Client: The target is the DUF1559 domain-containing protein from a Lentisphaerota bacterium: MLLPALSAARERARSASCINKLKQIGVAEMMYSTTNKDLIAVDVQKNYDIANTVTNGNLMTSNYPAFILVEGGYFGVDRPTSTIETQEQCERFYKCPSDTSNFTATTISYNYYVWKKAHSGWGTPEVAARFIIGRDNPGAMTWADCIWTTAPNHAVGANLLHLGGHVRGINSKPSDTVALAWGDRYRKVLDDISY

The starting minibinder is: LVEKVEGMSIEEIKKVVEVIAEELMFKPPSPVKRFSIEELEVMKEILEKLLKRIDEKNPELKHNAKFLIDEISLAIEYKKSQ

Co-folded model of the target and the binder:
Amino acid sequence: MLLPALSAARERARSASCINKLKQIGVAEMMYSTTNKDLIAVDVQKNYDIANTVTNGNLMTSNYPAFILVEGGYFGVDRPTSTIETQEQCERFYKCPSDTSNFTATTISYNYYVWKKAHSGWGTPEVAARFIIGRDNPGAMTWADCIWTTAPNHAVGANLLHLGGHVRGINSKPSDTVALAWGDRYRKVLDDISY
Amino acid sequence: LVEKVEGMSIEEIKKVVEVIAEELMFKPPSPVKRFSIEELEVMKEILEKLLKRIDEKNPELKHNAKFLIDEISLAIEYKKSQ
């Protein structure tokens, strides 16, 4: 049993670790963009992707954004040469210390959000594209703690990485946003954009 | 409905997951406003049975099914709190 002050300090340290991991992901995306036509990591076959999947279970090849960043060495460490090394790097870069269930052999603690064009299918105004650094609005959210799950990374709130590289916290719980249609979640809560 | 799930191919499962995703993610208003708790429970049960049939060779489909199950679970919790 931890004293209340010590327990609060440890939770703040865990939240700070998640913020730092999201900042590292932002740096990895920037590194990727410098040699990939200013793009963030995305499966070339997809026009949009929202997931926390990292591999197809084999860890040998994948087109998922999270795998692209790790396999390509964009976190500033040597590229993994085995499935064990890939798993170790995924744990190092993609595991939130407050996460109890979202990190598995094929999934990670953070969701990525990428789409190549402003999304008109979620109503008006269109939800901003988040694909090209320097072109698309830097306030578009690109990675976040898992929010819409019964076991979110944090009991209250979430940390959000934006295309421009900044991380901000929100105090929203899943119950605060689930009543919003999907477009309004981005426009009113997740994006740091005046719609 | 159980018998249908047990006989479905991966392609048929993908179509069902896509139909449910369209209803939950792409059609306003929010699912909490369009569906009863009972309807959401049926959707959830379908997805849970489908999820048991999706092997590790289809991780994106598995992820999508889990994502929808969580979305529905949160919608049910929200409606019960009203």
């Amino acid at each position: 049993m931890l004293l209340p002050a010590l327990s609060a300090a440890r939770e703040r340290a865990r939240s700070a670790s998640c913020i730092n991991k999201l900042k590292q992901i932002g740096v990895a995306e920037m590194m990727y963009s410098t040699t990939n036509k200013d793009l963030i990591a995305v499966d070339v076959q997809k026009n949009y992707d929202i997931a926390n999947t990292v591999t197809n279970g084999n860890l040998m090849t994948s087109n998922y954004p999270a795998f692209i960043l790790v396999e390509g060495g964009y976190f500033g460490v040597d590229r993994p040469t085995s499935t064990i090394e890939t798993q170790e790097q995924c744990e190092r870069f993609y595991k939130c210390p407050s996460d109890t269930s979202n990190f598995t052999a094929t999934t990670i603690s953070y969701n990525y959000y990428v789409w190549k064009k402003a999304h008109s299918g979620w109503g008006t105004p269109e939800v901003a594209a988040r694909f090209i650094i320097g072109r698309d609005n830097p306030g578009a959210m690109t990675w976040a703690d898992c929010i819409w799950t019964t076991a979110p990374n944090h009991a209250v709130g979430a940390n959000l990485l934006h295309l421009g590289g900044h991380v901000r916290g929100i105090n929203s719980k899943p119950s605060d946003t689930v009543a919003l249609a999907w477009g309004d979640r981005y426009r009113k809560v997740l994006d740091d954009i005046s719609y | 409905l159980v018998e249908k799930v047990e006989g479905m191919s991966i392609e048929e499962i993908k179509k069902v997951v896509e139909v449910i995703a369209e209803e939950l993610m792409f059609k306003p208003p929010s699912p909490v406003k369009r569906f009863s708790i009972e309807e959401l429970e049926v959707m959830k049960e379908i997805l849970e049975k489908l999820l048991k049939r999706i092997d590790e060779k289809n991780p994106e489909l598995k992820h999508n099914a889990k994502f929808l199950i969580d979305e529905i679970s949160l919608a049910i919790e929200y409606k019960k709190s009203q």

Consultant: All structures and binding effects here are computed predictions, not laboratory measurements.

Client: What does E71R do to the binder?

Consultant: It is predicted to be deleterious. E71, on the binder's fourth helix, forms a salt bridge with target R185. Arginine would set two positive charges together, which may be why the model cannot place this variant confidently.

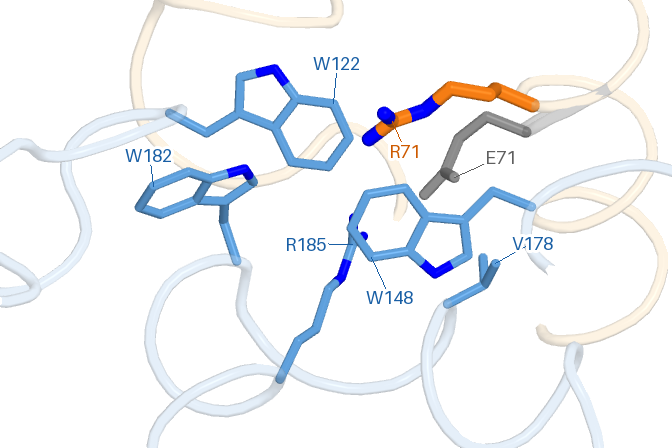
E71R near target W182 and R185, with the old side chain gray, the new one orange and target residues blue. Only one of the repeated predictions is pictured each time, with dashes for its possible hydrogen bonds; a bond that most other predictions lack is treated as absent in the text.

Client: What about E60F, L74N and A75M together?

Consultant: Predicted affinity is lower, and no reliable pose emerges. On the fourth helix, E60 pairs with target K46, L74 nestles among target W148, T149, T150, P174 and V178, and A75 grazes V178. Losing a charge pair or making a hydrophobic contact polar could each hurt, but the effects cannot be separated.

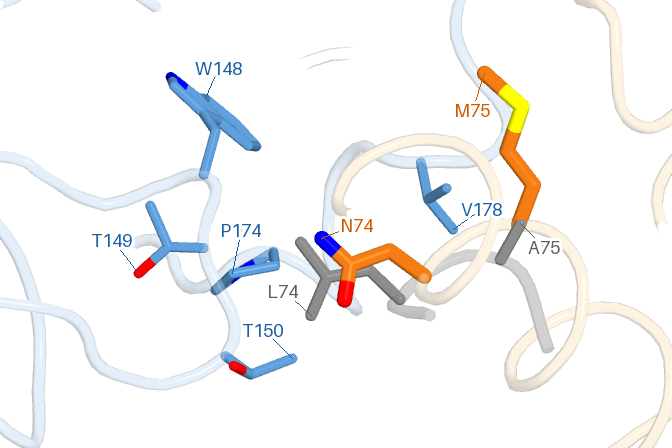
L74N and A75M beside target W148, T149, T150, P174 and V178.

Client: And G7S?

Consultant: That is predicted to be neutral, so it is not kept. Position 7 is in the binder's first helix, where neither glycine nor serine makes lasting contact with the target.

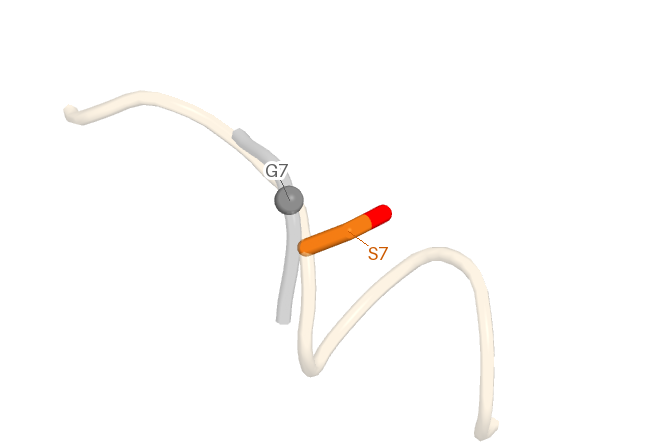
G7S, with no target residue near enough to draw.

Client: How does V32F fare?

Consultant: The variant is less likely to bind, by the model, and its placement is uncertain. V32, in a binder loop, rests against target A179. A phenyl ring may be too bulky there.

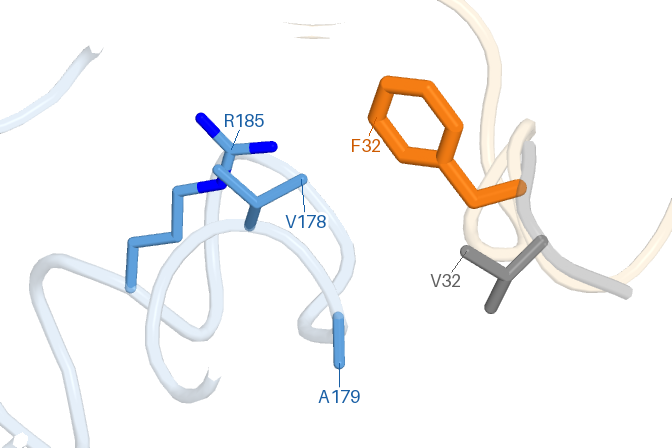
V32F near target V178, A179 and R185.

Client: Suppose we combine F26H, E56L and E71F.

Consultant: The combination is computed to be unfavorable, with no dependable pose. Binder loop residue F26 lies against target H119 and W122, and histidine offers them a smaller, more polar ring. E71F removes the charge that pairs with target R185, while E56 has no persistent contact to lose. No single substitution can be blamed.

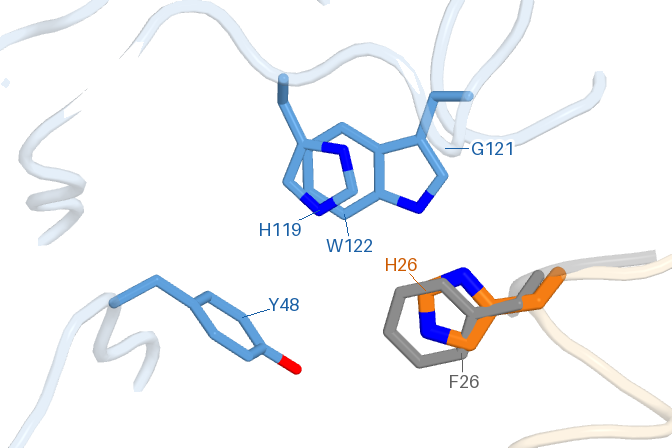
F26H, overlaid on the earlier design's pose, with target Y48, H119, G121 and W122.

Client: What happens with D70S?

Consultant: Predicted affinity drops, and the model cannot settle on a complex. D70, on the fourth helix, touches target T149 and hydrogen-bonds to it. Serine is shorter and uncharged, so it may not sustain that bond.

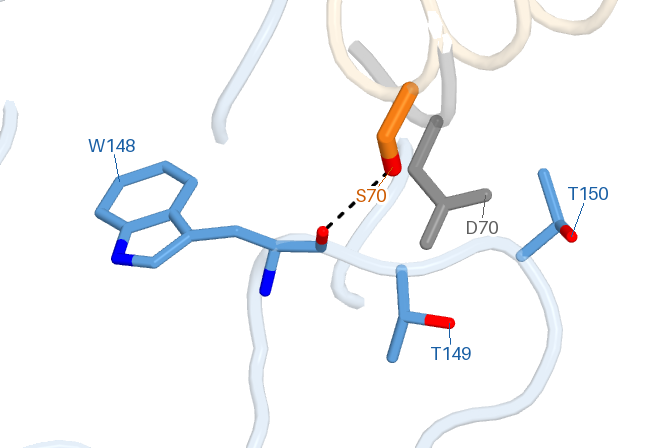
D70S beside target W148, T149 and T150.

Client: And P59R with E71K and A75S?

Consultant: This set is predicted to be deleterious, leaving the pose unresolved. Binder P59 sits against target N56, and A75 only brushes target V178. Lysine at 71 repeats the charge reversal opposite target R185, a plausible cause, though not isolated here.

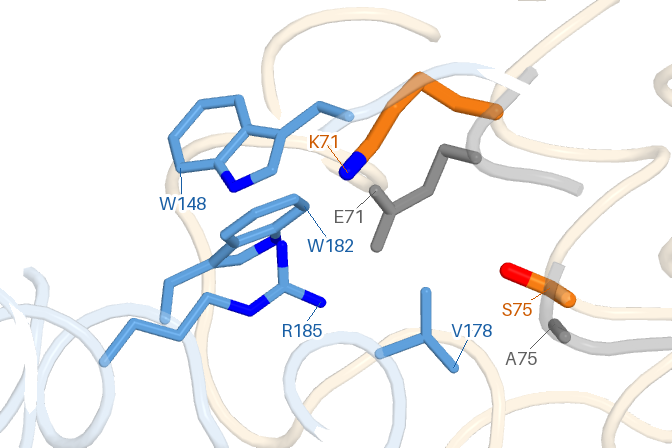
E71K and A75S near target W148, V178, W182 and R185.

Client: What about L24M, F26Y and V32M?

Consultant: By the model, this variant is less likely to bind, and no trustworthy pose appears. L24, in the second helix, skims target W182. Tyrosine adds a hydroxyl to the ring facing target H119 and W122, and methionine lengthens the side chain facing target A179. Any of these could disturb the fit.

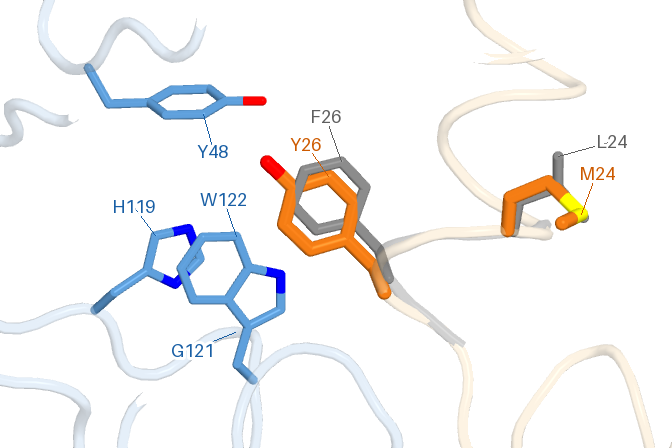
F26Y and L24M, overlaid on the earlier design's pose, near target Y48, H119, G121 and W122.

Client: What does P29K do?

Consultant: Predicted affinity is much higher, and this becomes the current lead. P29, in the binder loop, has no steady partner, and lysine only grazes target A181. That hardly explains the gain. Perhaps removing proline's backbone constraint lets the loop settle better.

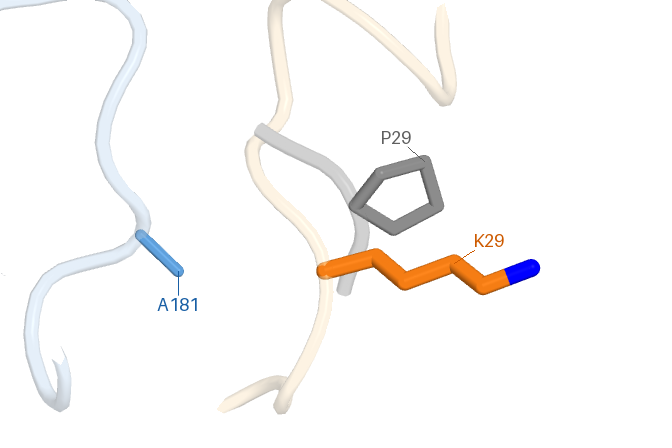
P29K beside target A181.

Client: And L74A on the current lead?

Consultant: It is computed to be strongly unfavorable. Binder L74 fits against target W148, T149, P174 and V178, whereas alanine just reaches V178. This largely nonpolar patch appears to need a sizable hydrophobic side chain.

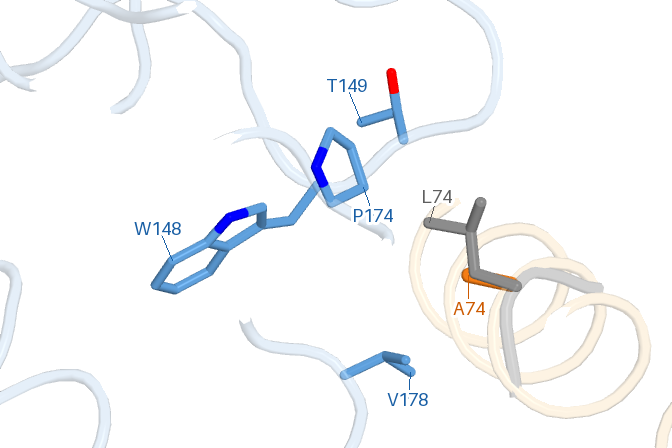
L74A among target W148, T149, P174 and V178.

Client: How about P59A, H63N and F67M?

Consultant: Together they are predicted to be beneficial, and all three join K29 in the current lead. Along the fourth helix, A59 keeps proline's contacts with target N56 and T106. H63 touches target A51 and T107 and hydrogen-bonds to N52; asparagine keeps T107 and bonds instead to target T53 and T106. M67 gives up phenylalanine's contact with target W182 for light touches on I50, A51, N52 and N111. A small amide may suit those threonines, but the credit belongs to the set.

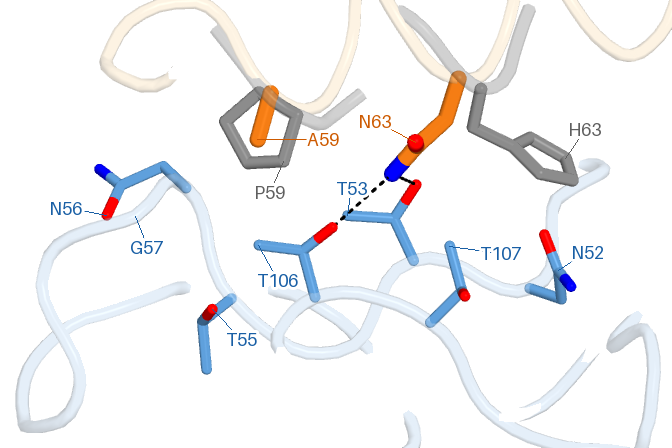
H63N and P59A near target N52, T53, N56, T106 and T107.

Client: What is the effect of M25N?

Consultant: Predicted affinity is far lower. M25, in the second helix, leans on target W182 and makes a backbone hydrogen bond to target W122. Asparagine still meets W182, but the bond disappears. Binder F26 also loses target H119, and N63 its bond to target T106. New backbone bonds to target W182 and V178 apparently do not compensate. Methionine may hold this segment in position.

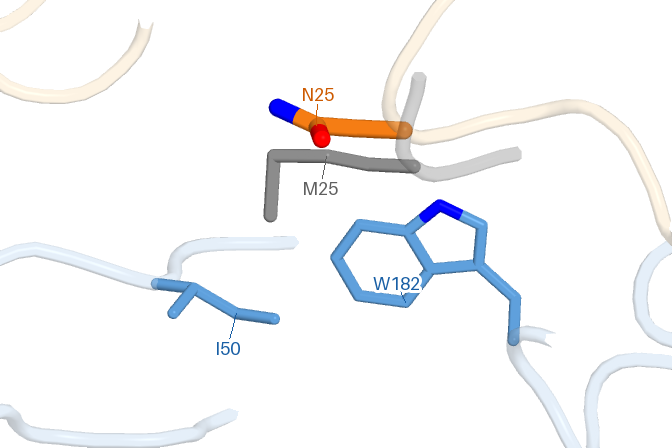
M25N beside target I50 and W182.

Client: And F26Y, K27R and N63H?

Consultant: The variant is much less likely to bind, by the model. In the binder loop, Y26 keeps target H119 and W122 but loses Y48, and R27 retains only the faint A181 contact, dropping G121. H63 returns to target N52, giving up the bonds to T53 and T106. Binder E71 also loses its hydrogen bond to target W182. This fits a preference for F26 and N63 without establishing either.

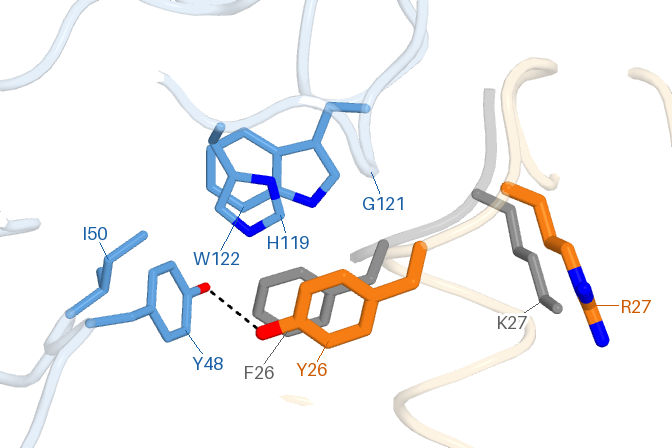
F26Y and K27R near target Y48, H119, G121 and W122.

Client: What about M25L, K27L and A59L?

Consultant: They are predicted to be strongly deleterious. Like asparagine, L25 touches target W182 but lacks the backbone bond to W122, so hydrophobicity alone may not suffice. L27 loses lysine's light contacts, while L59 keeps target N56 and T106. Elsewhere, binder V32 gains target V178, but contacts with target H119 and Y64 vanish, as does N63's bond to T106. Position 25 is a suspect, though three residues change.

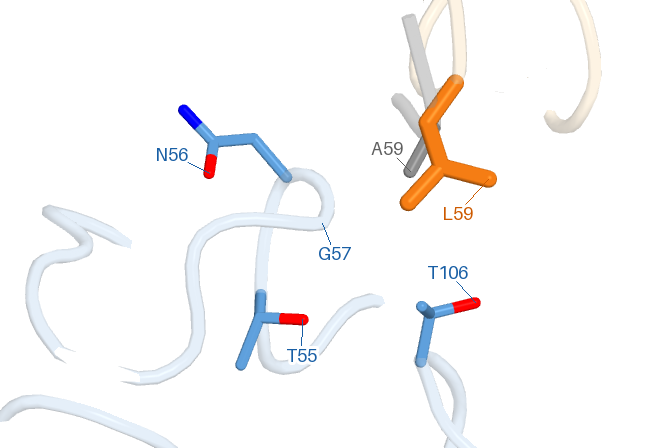
A59L beside target T55, N56, G57 and T106.

Client: Suppose we make K27A, E71R and A75V.

Consultant: Predicted affinity falls sharply, and the binder cannot be placed reliably. Binder K27 and A75 touch the target only lightly, but E71 in the current lead both pairs with target R185 and hydrogen-bonds to W182. Since E71R alone is unfavorable in the starting design, charge reversal is the likeliest cause.

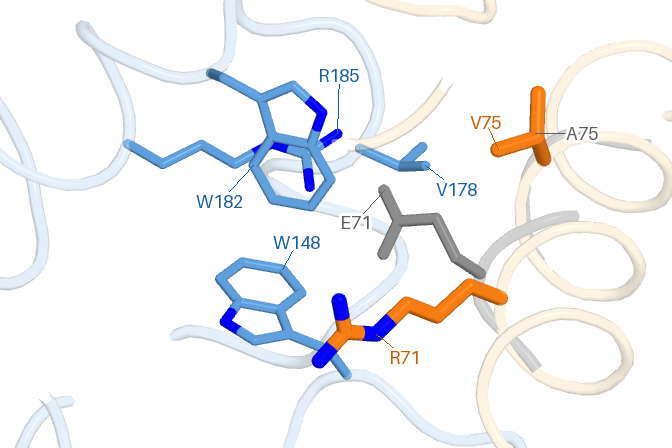
E71R and A75V near target W148, V178, W182 and R185.

Client: And E22H, L24Y and D70L?

Consultant: That combination is computed to be highly unfavorable. In the second helix, H22 and Y24 lose slight contacts with target H119 and W182, respectively. L70 lies against target W148 and T149, but its side chain cannot replace aspartate's hydrogen bond. Binder M25 and N63 also lose their bonds to target W122 and T106. Extra nonpolar contact seems a poor exchange, though the substitutions are not separated.

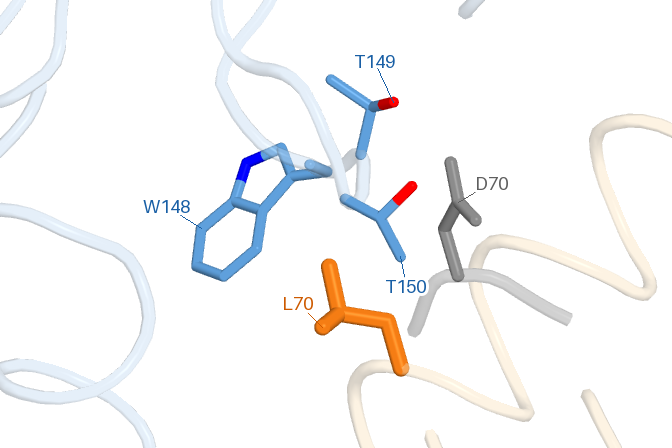
D70L beside target W148, T149 and T150.

Client: Which design is best overall?

Consultant: The one carrying P29K, P59A, H63N and F67M. Its interface is confidently modelled, and its predicted affinity is far above the starting design's: LVEKVEGMSIEEIKKVVEVIAEELMFKPKSPVKRFSIEELEVMKEILEKLLKRIDEKNAELKNNAKMLIDEISLAIEYKKSQ

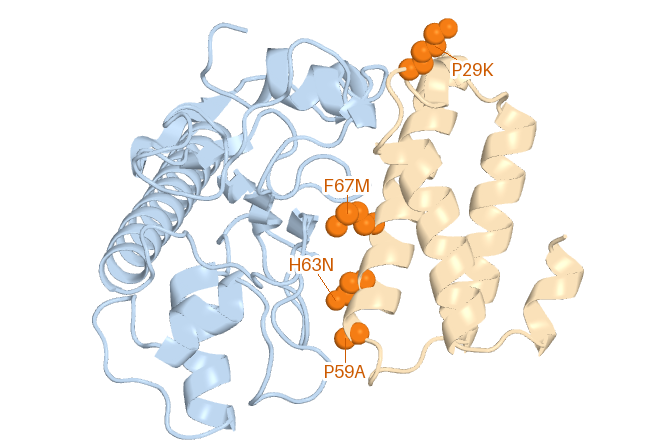
The whole final complex, target pale blue and binder pale orange, with side chains that differ from the start as orange spheres.

Client: So what does this target want from a binder?

Consultant: The predictions favor two cooperating regions. On the binder's fourth helix, they favor acidic E71 opposite target R185 and W182, D70 bonding to target T149, and hydrophobic L74 against target W148, P174 and V178. Binder Y78 covers target V178 and A179, and E60 pairs with target K46, though neither is varied alone. A59, N63 and M67 are favored as a group, with asparagine bonding to target threonines.

In the second helix and following loop, they favor M25 and aromatic F26 around target W182, W122 and H119, lysine over proline at 29, and compact V32 against target A179, whose backbone bonds to binder S30.

They argue against positive charge at 71, shrinking 70 or 74, a bulky ring at 32, and substitutions that cost position 25 its backbone bond to target W122.